Interviewer: What surface of the target does this minibinder cover?

Designer: It covers a hydrophobic patch on one helix and the neighbouring loops, which are rich in charged residues and histidines. The target is a bacterial ToxN/AbiQ family toxin from a type III toxin-antitoxin system. All structures and outcomes here are model predictions, so experiments might show something different.

Interviewer: The target sequence is: MIRFAFLSDTFFEDYPASRCPEIEQKRNRPYVVVFISVGERTFAIPMRSHIRHPHAFLTDKVNRCGVDYTKAVVITDEARYIDPVNQPHIRSNEFDALRGKEYRIQCGMQKYIEKYKKAKQSEKETDKLLVRCSTLQYFEEYL

The starting binder is: GEEEIRAKFLRRLRELEEAVERFEREMREEGGSREEFIEFVAFALDWLDDIIEEYRDLMAEARRQ

Structure prediction before any mutation:
């Protein structure tokens, strides 16, 4: 079953916009929380709208809503970084699109991590932009 | 304040513009695939959306103070 959560206030205190501008500071944004076997880390992957790039699992293709791998964060301590009280409300169409898709999202996130690592070694402007826009730049020690 | 927020917004727009200019030069001089072009444009537009959203959020906060 797909796990949905909000990130805690403590997460945003430890990853503030002043240091991590690519990490959105929205307390009410739902995240999909998955364990990624490569690196053995828990990732929280935000649900966003109007995703224009291809590195996402889309739950609504018309509005381009979905799980955006480029804004994923690593959760090093769930008790500290996952909101234990408030639960996100997920729209029924998006919940239905995600049903049974945990493995697909895990694989997609793993593929994106691999692409990020390759892009780090590239001088191509598109690859530089991929790195510049990715939240993975703040979690490289965990990849 | 609001002047500092506007200055940050304009600086981030200039950074994005410069990235676009470098990409255009690379495509002209070295070429590239259609897939590469589409991916760059998609990321650039997402970056612009982030810049705009930051500006809106900071201005809303400034008005509350």
């Amino acid at each position: 079953m797909i796990r949905f959560a909000f990130l805690s206030d403590t997460f945003f205190e430890d990853y503030p916009a002043s240091r991590c501008p690519e990490i959105e500071q929205k307390r009410n944004r739902p995240y999909v929380v998955v364990f990624i076997s490569v690196g053995e880390r828990t990732f929280a992957i935000p649900m966003r709208s109007h995703i224009r790039h291809p590195h996402a699992f889309l739950t609504d293709k018309v509005n381009r809503c979905g799980v955006d791998y480029t804004k994923a964060v690593v959760i090093t301590d769930e008790a500290r970084y996952i909101d234990p009280v408030n639960q996100p409300h997920i729209r029924s169409n998006e919940f239905d699109a995600l049903r049974g898709k945990e493995y697909r999202i895990q694989c997609g996130m793993q593929k994106y991590i691999e692409k990020y690592k390759k892009a780090k070694q590239s001088e191509k402007e598109t690859d530089k932009l991929l790195v510049r826009c990715s939240t993975l730049q703040y979690f490289e020690e965990y990849l | 304040g609001e002047e500092e927020i506007r200055a940050k917004f304009l600086r981030r727009l200039r950074e994005l513009e410069e990235a676009v200019e470098r990409f255009e030069r690379e495509m002209r001089e070295e070429g590239g695939s259609r897939e590469e072009f589409i991916e760059f444009v998609a990321f650039a537009l997402d970056w612009l959306d982030d810049i705009i959203e930051e500006y809106r959020d900071l201005m809303a906060e400034a008005r509350r103070q």

What happens with G31->A and E36->F in the binder?

Designer: G31, in a loop, has no steady target contact. E36, on helix 2, forms a salt bridge with target K124 and rests against T126. The variant ranks worse and has no reliable pose. Losing the bridge may matter, as may stiffening the loop.

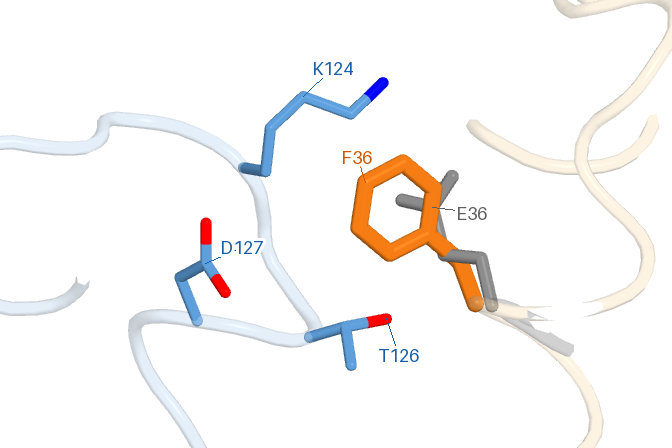
E36->F laid onto the earlier design's pose, with the old side chain gray, the new one orange, and target K124, T126 and D127 blue. In every panel, a dashed line is a polar contact in that particular model; the text follows the consensus of the predictions, so the two can differ.

Interviewer: How about E39->D with W47->H?

Designer: Both sit on helix 2. E39 hydrogen-bonds to target H55, and W47 lies against target L129 and R132. This pair ranks worse, and its placement is uncertain. Both replacements are smaller and may fall short of their partners.

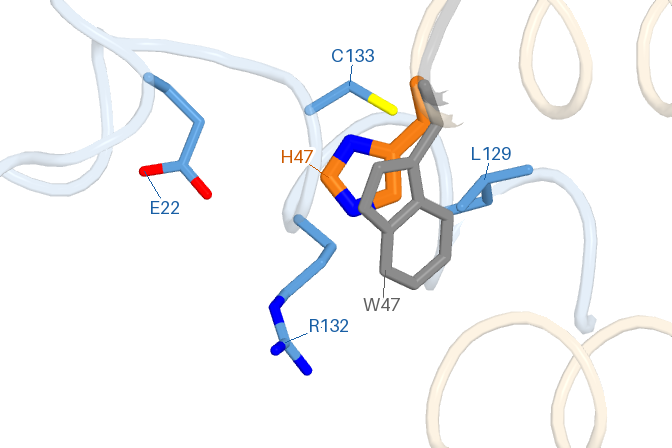
W47->H beside target E22, L129, R132 and C133.

Interviewer: And E26->Q, on helix 1?

Designer: E26 touches target K124 and E125 and hydrogen-bonds to the E125 backbone, bringing negative charges close together. The variant ranks better and becomes the working design. Q26 keeps those contacts and also bonds to the backbone of target E123, while binder D46 gains a salt bridge with target R48. The amide probably helps by removing repulsion and supplying a hydrogen-bond donor.

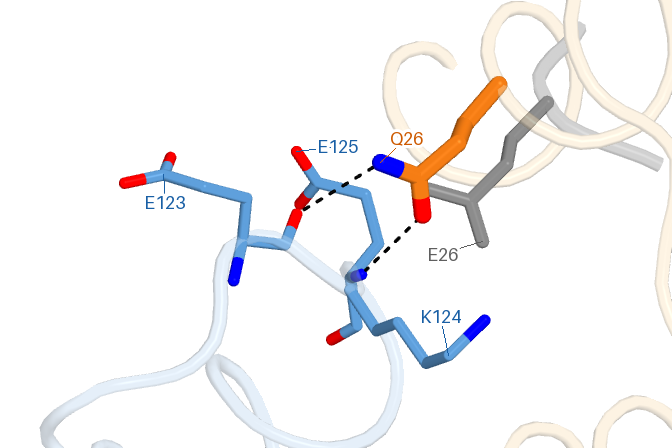
E26->Q with target E123, K124 and E125.

Interviewer: What do A42->E and L45->W do?

Designer: On helix 2, A42 grazes target R52 and H53, and L45 leans on R52. Together the edits rank worse than the working design. No dependable pose emerges, so crowding of that target loop is only a guess.

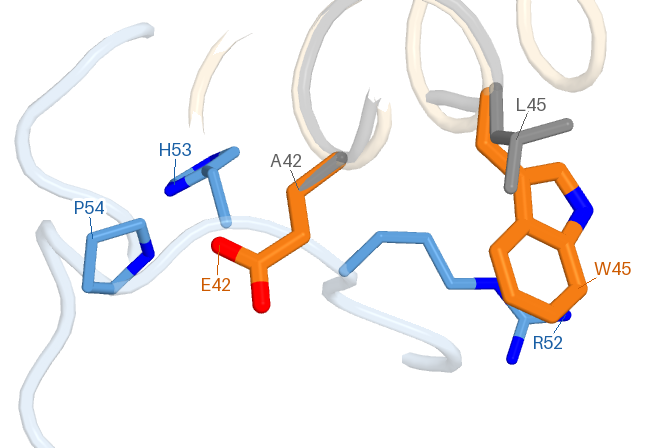
A42->E and L45->W near target R52, H53 and P54.

Interviewer: What about F43->E?

Designer: F43, on helix 2, nestles among target H53, H55, T70, L129 and L130. Glutamate ranks worse, leaving the binder without a clear placement. Burying a charge against those leucines is probably costly.

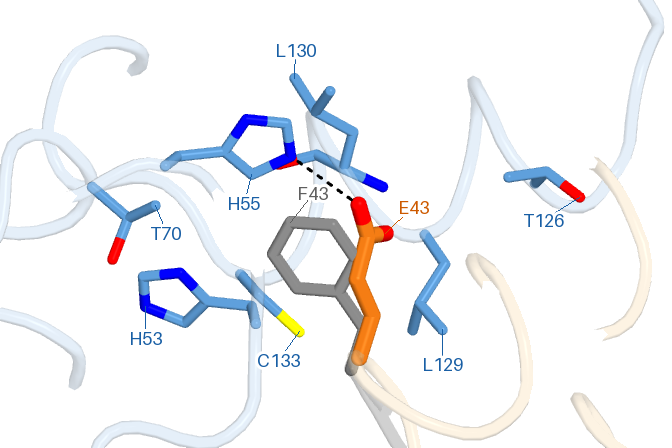
F43->E among target H53, H55, L129 and L130.

Interviewer: And W47->R together with E54->L?

Designer: W47 contacts target L129, R132 and C133, while E54, further along helix 2, has no stable partner on the target. The variant ranks better, so both edits carry forward. R47 forms a salt bridge with target E22 and touches C133, though it sits near the positive R132. L54 meets target P21. Either the charge pair or the added hydrophobic contact could account for the gain.

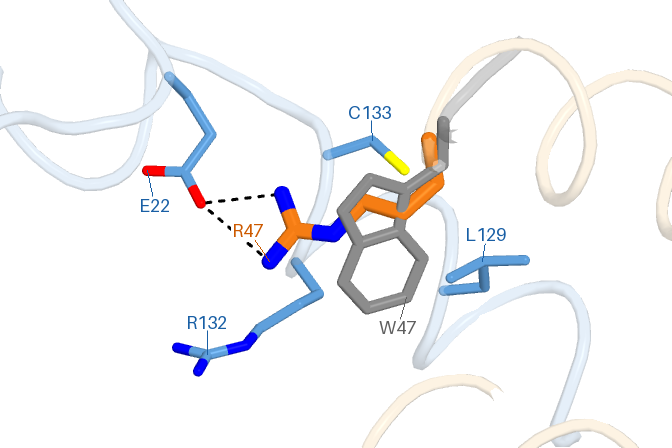
W47->R beside target E22, L129, R132 and C133.

Interviewer: How do R22->L and E36->R fare?

Designer: R22, on helix 1, lies along target E125 and pairs with its charge, while E36 pairs with target K124. This variant ranks far worse, with no trustworthy pose. Neither replacement can keep its salt bridge, and R36 might repel K124, but their effects cannot be separated.

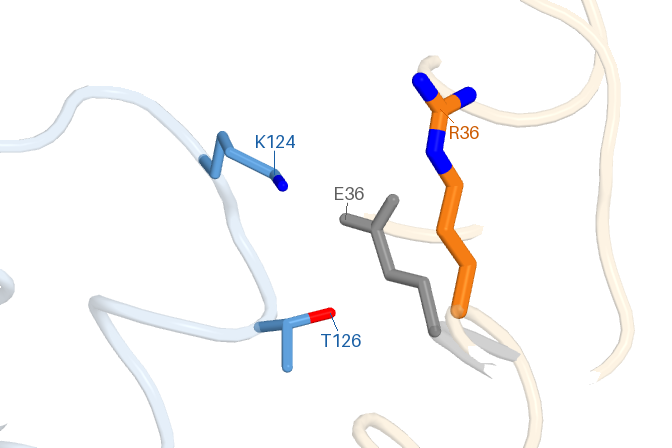
E36->R laid onto the earlier design's pose, near target K124 and T126.

Interviewer: What of A42->Y with L45->V?

Designer: A42 sits against target R52 and H53, and L45 against R52. The pair ranks far worse and cannot be placed with confidence. Tyrosine may be too bulky, and valine is both shorter than leucine and less suited to a helix.

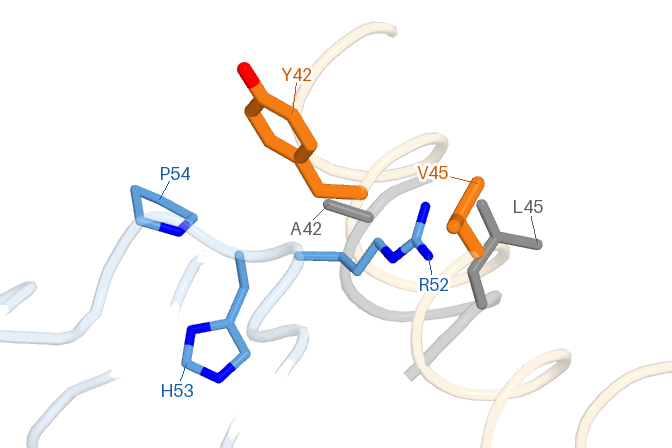
A42->Y and L45->V near target R52, H53 and P54.

Interviewer: And F40->W, on helix 2?

Designer: F40 covers target E125, T126 and L129. Tryptophan ranks worse. It keeps T126 and L129 but loses E125, although binder E39 gains a salt bridge with target K115. The larger ring seems to fit this helix surface less well.

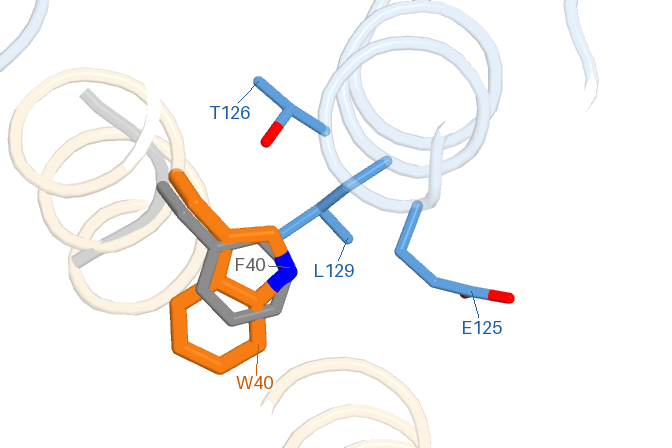
F40->W against target E125, T126 and L129.

Interviewer: What does A42->E do alone?

Designer: A42 touches target R52 and H53. On its own, the edit ranks worse. E42 retains only the R52 contact, without forming a salt bridge, and binder D46 now touches H53. This close approach probably suits a small side chain.

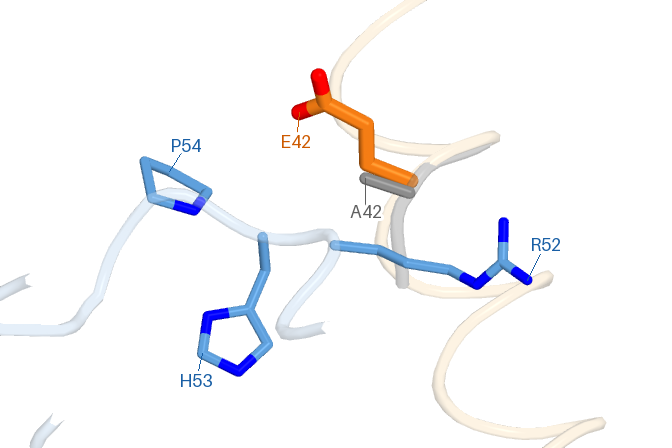
A42->E near target R52, H53 and P54.

Interviewer: How about R47->F?

Designer: R47 bridges to target E22 and touches C133, close to R132. The variant ranks about the same, so arginine stays. F47 lies against R132 and C133, and binder E53 comes near the like-charged target E24. Added packing and relief from R132 repulsion may offset the lost bridge.

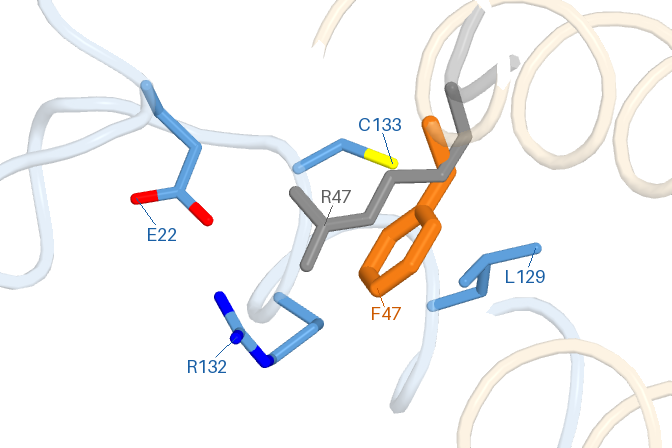
R47->F beside target E22, L129, R132 and C133.

Interviewer: And F43->L?

Designer: In the working design, F43 contacts target H53, H55, L129, L130 and C133. Leucine ranks far better and is carried forward. L43 keeps H53, L129 and L130. Elsewhere, binder D46 gains contact with target H53, and binder D57 forms a salt bridge with target K26. A smaller hydrophobic side chain may let helix 2 settle more comfortably along the target.

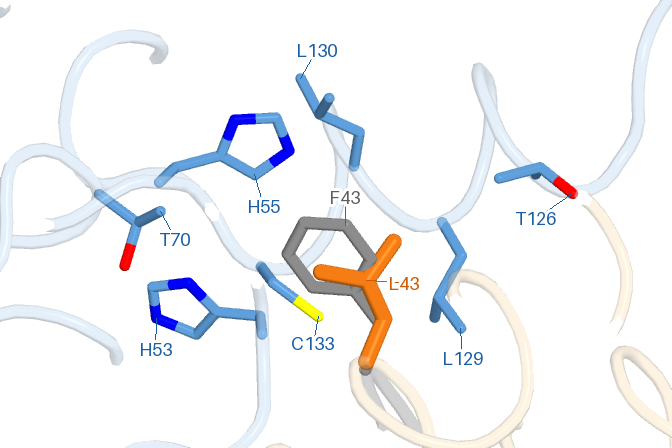
F43->L among target H53, H55, L129 and L130.

Interviewer: What about E53->D?

Designer: E53, on helix 2, rests on target K26 and pairs with its charge. The ranking is essentially unchanged, and E53 stays. D53 keeps the salt bridge while sitting near the negative target E24, which suggests side-chain length matters little here.

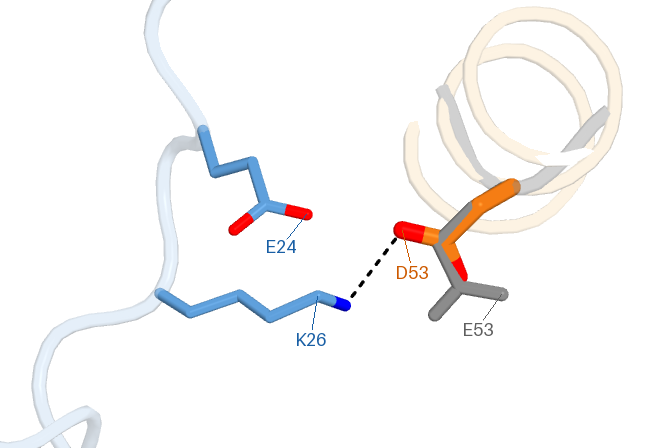
E53->D with target E24 and K26.

Interviewer: What comes of E36->Q plus R47->I?

Designer: E36 bridges to target K124 and hydrogen-bonds to T126, while R47 bridges to target E22 and touches C133. The variant ranks far worse. Q36 still touches K124 and has a backbone hydrogen bond with T126, and I47 keeps C133, but both bridges disappear.

Elsewhere, binder R12, E39 and F40 lose contact with target P21, P54 and E125 respectively, and binder E15 approaches the like-charged target E22. These changes apparently outweigh new bridges from binder E39 and D46 to target K115 and R48. Neither edit can be blamed alone.

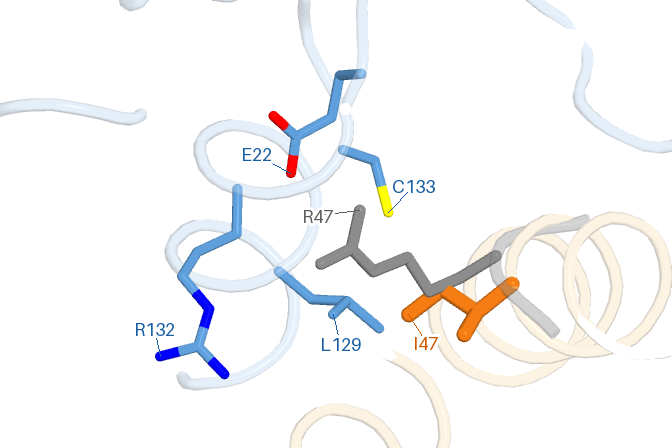
R47->I beside target E22, L129, R132 and C133.

Interviewer: And F40->S?

Designer: F40 spans target E125, T126 and L129. With serine, the design ranks far worse and its pose is unresolved. A small polar group probably leaves that surface uncovered.

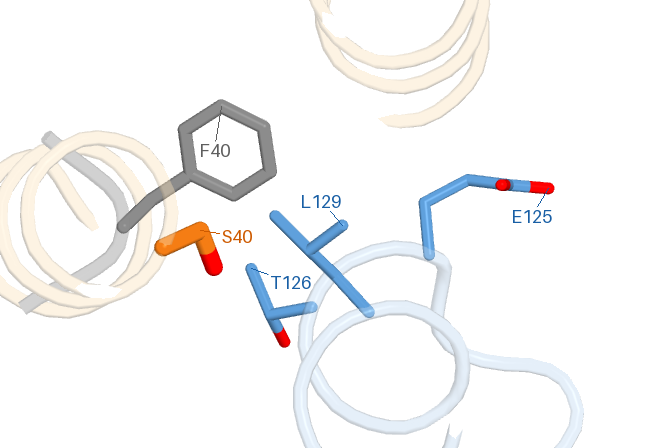
F40->S with target E125, T126 and L129.

Interviewer: How does E53->Q fare?

Designer: E53 touches target K26 and forms a salt bridge with it. The variant ranks about level with the working design, which is kept. Q53 has no lasting target contact. Binder D57 also loses its K26 bridge and nears target E24, while binder D50 is no longer close to that negative charge. The K26 bridges therefore seem to contribute little overall.

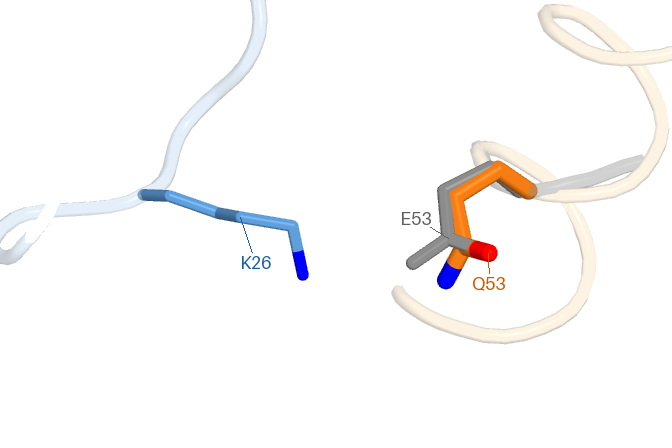
E53->Q beside target K26.

Interviewer: Which design comes out best overall?

Designer: The one carrying E26->Q, F43->L, W47->R and E54->L. It ranks far better than the start, and its interface is predicted with confidence.

Its sequence is: GEEEIRAKFLRRLRELEEAVERFERQMREEGGSREEFIEFVALALDRLDDIIELYRDLMAEARRQ

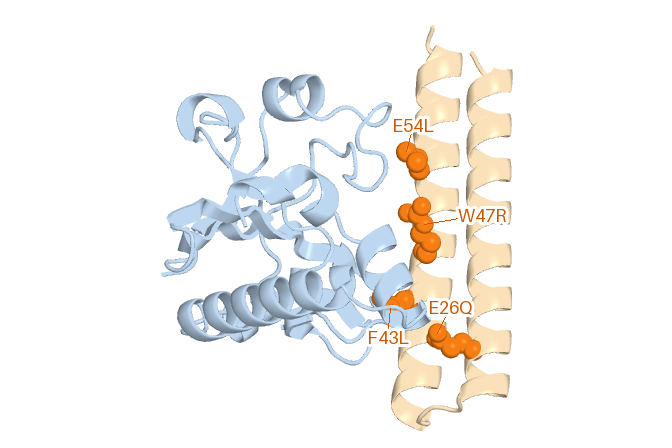
The whole final complex, with the target pale blue, the binder pale orange, and side chains that differ from the start as orange spheres.

Interviewer: So what does this target want from a binder?

Designer: The predictions favor well-sized hydrophobic side chains around target L129. At binder position 40, phenylalanine beats tryptophan and serine. At 43, leucine beats phenylalanine, and glutamate should be avoided. They also favor a neutral amide at 26, facing the backbone of target E123 and E125, and a small residue at 42, beside target R52 and H53.

Around that core, the favored design matches charges: binder E15, R22 and E36 face target R132, E125 and K124, while binder D46, D49 and D50 meet the target's basic R52, R48 and K71. Keeping E36 looks prudent, since every variant replacing it ranks worse, though each carries another edit.

Binder position 47 accepts arginine or phenylalanine, and leucine at 54 may help by covering target P21, although its effect is never isolated. Position 53 is forgiving, with glutamate, aspartate and glutamine ranking alike.